Interviewer: The target is a hemerythrin-like domain-containing protein from an unclassified Candidatus Accumulibacter: MTQMRTLVKWDDSYSLELPEIDAQHRTLLELINSLWQAIVTQTSAEHLLPHVEALERYTLTHFAEEEQFMLASGYPRLEEHRAAHRSFEQRIAGEKAIVLDGGFVRLDLVRFLNDWLINHILVVDKDYAQYVKQGERPSSFLGRFFRKFA

The starting design is a 94-residue minibinder: PNEVFRLRVDPDRRFRDRDELRRYHDRIMDRIDDILRRGFREGGMDGALAEQLEEPIFQVVNFDFDDDRRDDDDVFRDFLRAARRLQRRLRRVQ

The predicted pose of the binder on its target:
């Protein structure tokens, strides 16, 4: 029994001061860490599939709620945000298809998930939180995120 | 023999830029995927042994190539150091 069940740990700097969204982000981190452990321990396709499906389901719900908040507030970069969400969803659907065919989920998926989630929180969601609080502030980091992940 | 767990890391490898490092990293990740898969099938690896490898595998898989504040040579050196740590751990768990 190890204490090393966490690939990516929640850091207080990830908080948007939006408790419901922060809780959703914590849950996404937990799902990514669970998937990492399943991949490293070579969990069978039968037992791996629930991890991928849980991540897919929670991601779809989380993105729908974020997009709804952005729409309601008039956030000007909603469509760029949606494009990044669709790209992420397509990646997860592709991995799910591999598992359904009896294939293995490769370690580069975990790297992708970690990179995507942390950058999404630190760059994209923080931009939205600032917009809601003080109005628009252009960020060069947004351009880099959308080029990499959209 | 222990070919199943072999990870080849050239400690003197040089890179021209970060794109070359990324391509090398991709090859290392493919080899780690193979080690895990074959280790469980043929090499006597179990969950407890895989858990001992989790941290060094994580350091290689999630290595940050994109921090523009860091010197390229420091990034190259630090990656090779992480890969060499994993190589040494793989030798020991057999």

How does it sit?

Designer: Its first helix lies against target Q42, F104 and R106 through D108, its second against target W36 and V40, and the following loop reaches target R111. Every structure and outcome here is a model's prediction, not a measurement.

Interviewer: What does L36M/I57K do? Binder L36 touches target Q42, and I57 rests on target W36.

Designer: Predicted affinity falls sharply, and no reliable pose emerges. Lysine may put a charge where the tryptophan needs a nonpolar neighbor, though methionine could contribute.

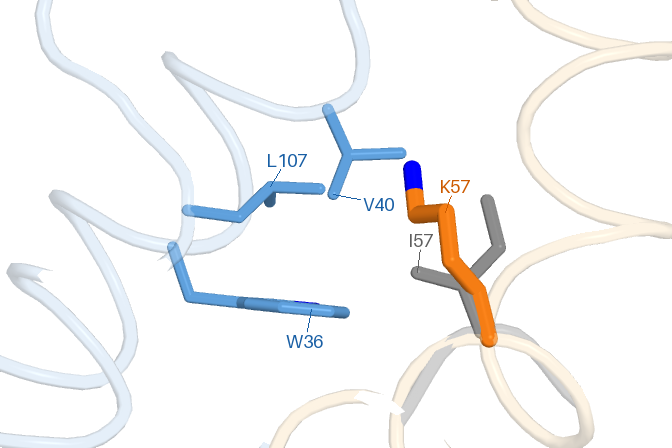
I57K overlaid on the parent's pose, with the old side chain gray, the new one orange and target W36, V40 and L107 blue. These views use one predicted model apiece and draw its polar contacts as dashes; only those that persist from model to model count as bonds in the text.

Interviewer: And L36F/E51L/E54L? Besides L36's contact, E51 touches target T2, and E54 hydrogen-bonds to target W36.

Designer: A large predicted loss, with no dependable placement. Phenylalanine might crowd position 36, but the substitutions can't be separated.

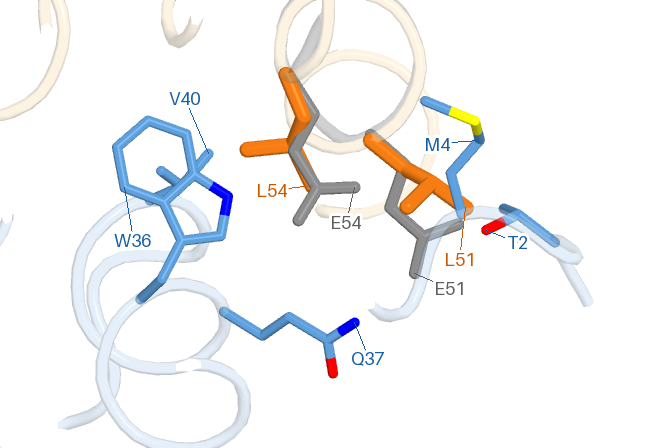
E54L and E51L overlaid on the parent's pose, near target T2, W36 and V40.

Interviewer: In M29E/R37Q/R69D/D73R, M29 contacts target D108 and R37 target F104. The other two have no steady partner.

Designer: It is far less likely to bind, by the model, and finds no convincing pose. Glutamate plausibly repels target D108.

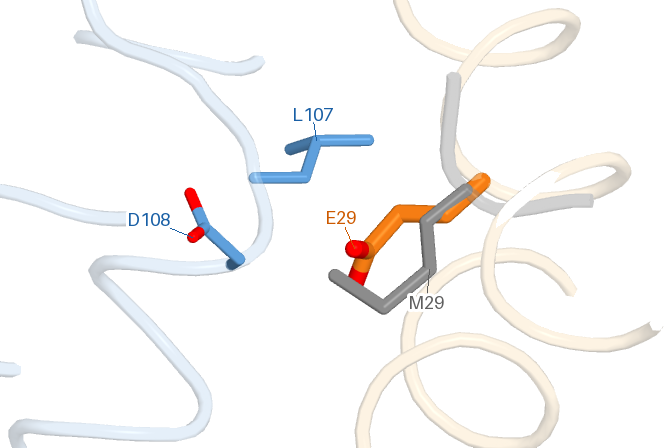
M29E beside target L107 and D108.

Interviewer: What about F40H/E54I/N62F? F40 lies on target T41 and Q42, E54 on W36, and N62 grazes target V110, R111 and N114.

Designer: It outperforms the start in silico and becomes the parent. H40 hydrogen-bonds to target V40's backbone, I54 covers target W36, V40 and T41, and F62 nestles among target V8, W36, V110, R111 and N114. Added nonpolar burial probably helps, though no substitution is isolated.

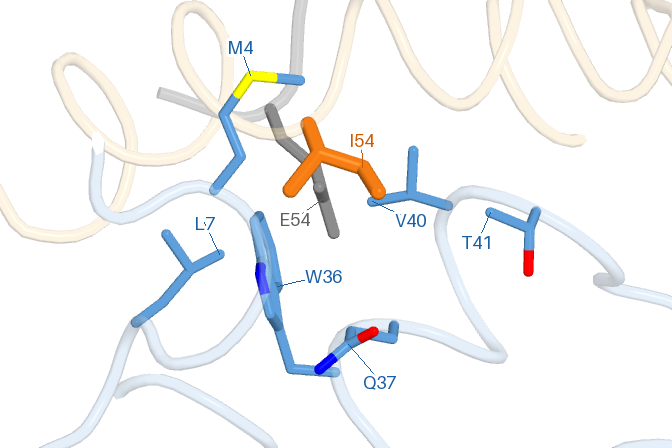
E54I with target W36, V40 and T41.

Interviewer: M29F/F62Y changes that phenylalanine, plus the methionine against target L107 and D108.

Designer: Predicted affinity drops steeply. Y62 hydrogen-bonds to the backbone of target V110 and R111 but leaves V8 and W36. F29 reaches target R111, while binder V61 loses its backbone bond there. The new bonds may not repay the disturbed packing.

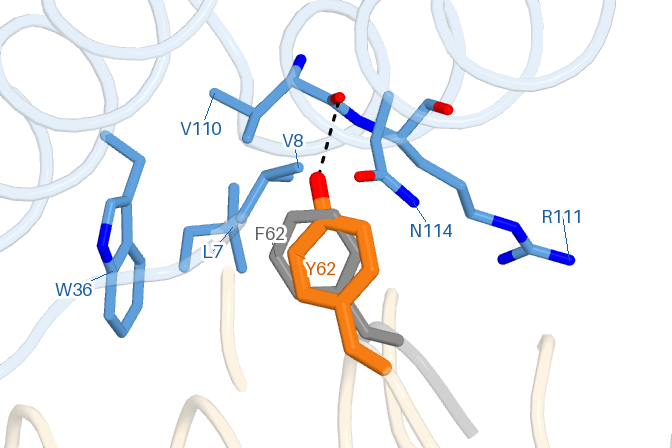
F62Y among target V8, W36, V110, R111 and N114.

Interviewer: Take L36M/H40N/F58I. L36 now touches target V40 and L107, H40 bonds to V40, and F58 lies on target L7 and W36.

Designer: This underperforms badly in silico, and the pose shifts. M36 keeps leucine's partners, N40 bonds to target Q42's backbone instead, and I58 trades target L7 for R5. Losing both rings may loosen the fit.

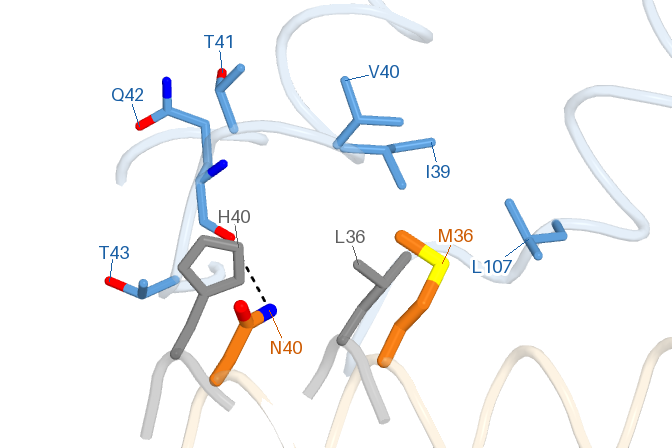
L36M and H40N near target V40, Q42 and L107.

Interviewer: And R37V/F58M/V61T/F63Q? R37 and F58 sit as before, V61 touches target L107, and both V61 and F63 make backbone bonds to target R111.

Designer: That is expected to reduce affinity. V37 retains target F104, but M58 loses L7, T61 loses L107, and Q63 has no steady contact. A weaker hold around target L107 and R111 could explain it.

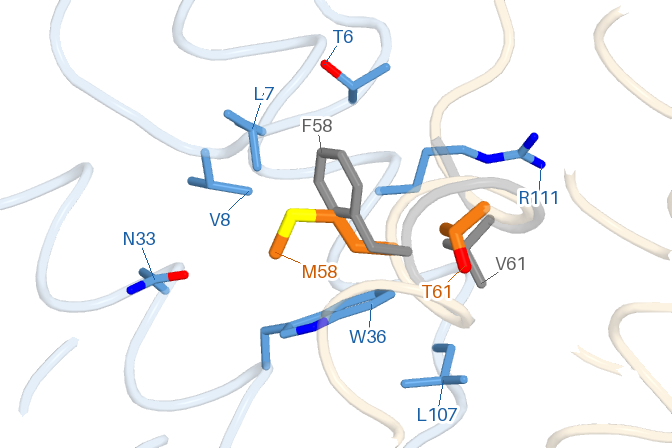
F58M and V61T with target W36, L107 and R111.

Interviewer: In I32Q/I54L/V61L, I32 and V61 flank target L107, while I54 covers target W36, V40 and T41.

Designer: A predicted loss. Q32 sets a polar group against target L107, L54 exchanges T41 for Q37, and L61 loses L107 and the R111 bond. Binder F62 also leaves target W36. Side-chain shape may matter alongside hydrophobicity.

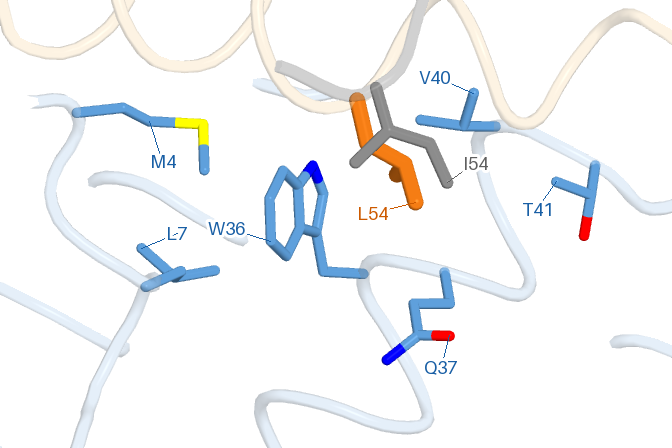
I54L beside target W36, Q37, V40 and T41.

Interviewer: How about R37Y/A50T/F58M? The old residues touch target F104, T41, and L7 with W36, respectively.

Designer: Predicted affinity is essentially unchanged, so the parent stays. Y37 only brushes target Q42, T50 meets V40, and M58 keeps both partners. Methionine seems an adequate nonpolar substitute here.

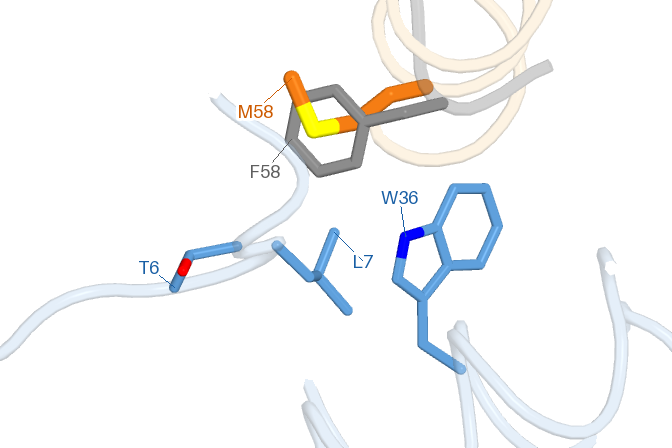
F58M against target T6, L7 and W36.

Interviewer: L36D/R37K/F62R alters the contacts with target V40 and L107, with F104, and with the V8 and W36 patch.

Designer: The model finds it much less likely to bind and cannot place it reliably. Charges at binder 36 and 62 would probably be costly to bury against nonpolar groups.

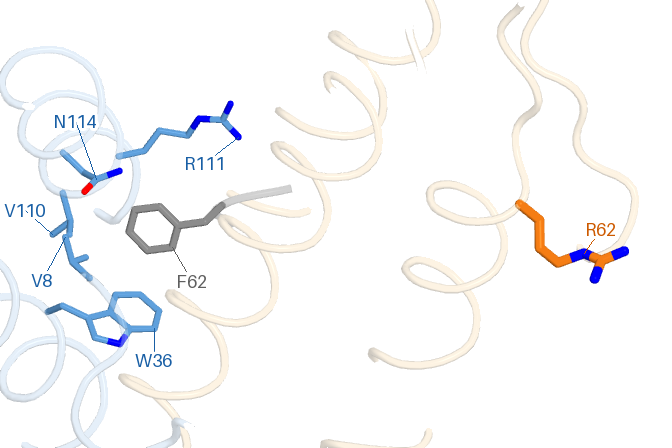
F62R overlaid on the parent's pose, near target V8, W36 and R111.

Interviewer: What of D73R/V93L? Both sit in the third helix, without steady target contacts.

Designer: A predicted gain, and this becomes the parent. Neither new residue engages the target, and binder H40 merely trades target T43 for Q42. The contacts don't explain the result.

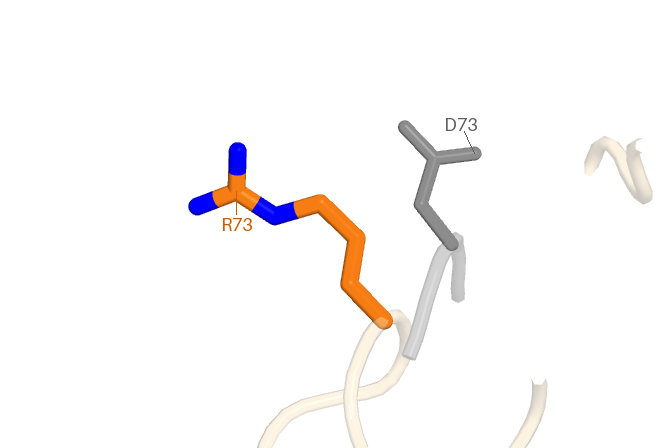
D73R, with no target residue close enough to draw.

Interviewer: Consider D33E/L36I/R37Q/H40D. D33 touches target R106 and bonds to L107's backbone, L36 and H40 meet target V40, and R37 meets F104.

Designer: It is expected to reduce affinity greatly. E33 forms a salt bridge with target R106 but sits near negatively charged D108. Q37 keeps target F104, I36 moves to L107, and D40 bonds to T43 instead. Releasing target V40 at both positions may outweigh the bridge.

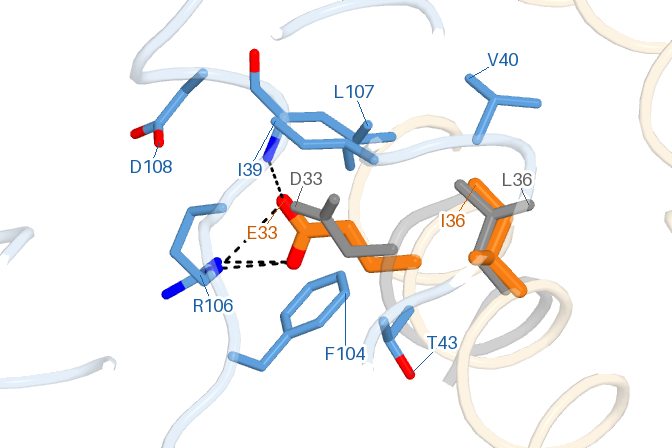
D33E and L36I near target V40, R106, L107 and D108.

Interviewer: And E20D/I54K/F62N? E20 has no steady partner, I54 touches target W36, Q37 and V40, and F62 fills its patch.

Designer: Predicted affinity plunges. K54 still lies on target W36 and V40, but N62 keeps only N114. Introducing a charge and removing the ring probably spoils the nonpolar packing.

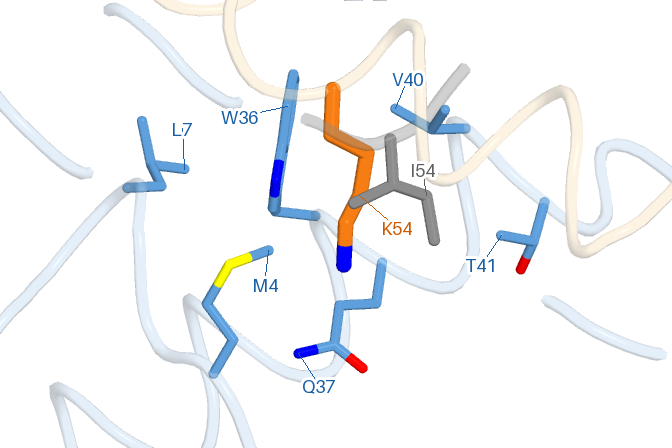
I54K with target W36, Q37 and V40.

Interviewer: In R37Y/G43A/L49Q/E51R, R37 rests on target F104, E51 skims target M1 and T41, and the others lack steady contacts.

Designer: This outperforms the parent in silico and replaces it. Y37 packs against target F104, R51 skims T41, and binder I54 and E55 pick up target T6 and M4, respectively. Alanine may steady the helix. R37Y appeared in a neutral variant too, so the credit is unclear.

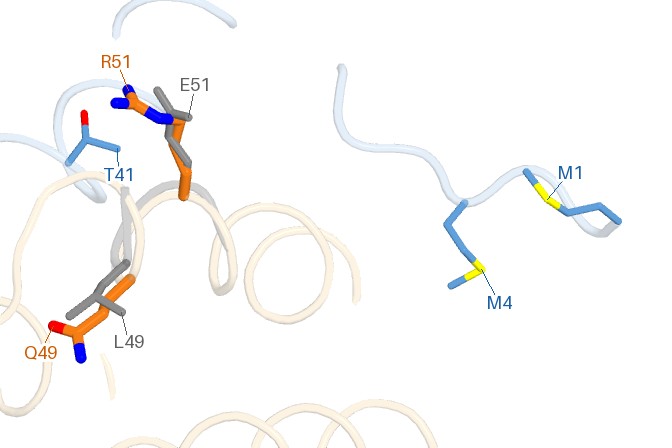
E51R and L49Q near target M1, M4 and T41.

Interviewer: What about L36A/H40Y/R41D/F62L? L36 touches target V40 and L107, H40 and R41 bond to the backbone of target V40 and T43, respectively, and F62 sits as before.

Designer: A heavy predicted loss, without a trustworthy pose. Smaller side chains at 36 and 62 could leave gaps, and both backbone bonds are at risk.

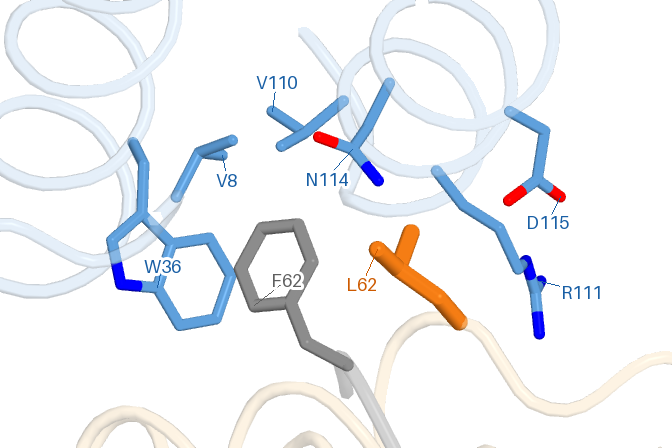
F62L among target V8, W36, V110 and R111.

Interviewer: And V4I/D30N? V4 has no steady contact, while D30 forms a salt bridge with target R106.

Designer: Binding becomes far less likely, by the model, and no pose is convincing. Neutral asparagine cannot form that bridge, the likelier cause, although V4I isn't separately tested.

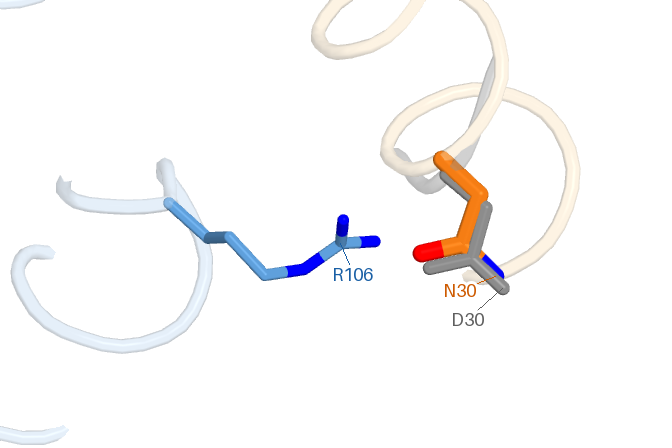
D30N overlaid on the parent's pose, beside target R106.

Interviewer: Which design is best overall?

Designer: The one combining F40H/E54I/N62F, D73R/V93L and R37Y/G43A/L49Q/E51R. It far outperforms the start in silico, with a confidently predicted interface: PNEVFRLRVDPDRRFRDRDELRRYHDRIMDRIDDILYRGHREAGMDGAQARQLIEPIFQVVFFDFDDDRRDDRDVFRDFLRAARRLQRRLRRLQ

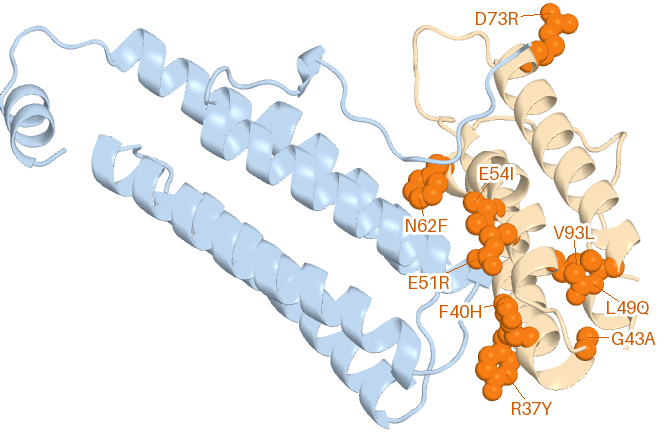
The final complex, with the target pale blue, the binder pale orange and side chains differing from the start as orange spheres.

Interviewer: So what does this target want?

Designer: The predictions favor nonpolar cover around target W36 and V40: binder I54 and I57, phenylalanine or perhaps methionine at 58, and F62 reaching toward target V110. Around target L107 they favor binder M29, I32, L36 and V61. The polar anchors are binder D30 and D33 against target R106, H40 and R41 bonding to the target's backbone, and V61's backbone bond to target R111.

Most substitutions come in groups, so individual preferences remain inferences. Still, the predictions argue against putting charges into the nonpolar patches, adding acid beside target D108, neutralizing binder D30, or replacing binder L36, H40 or F62, even with close relatives.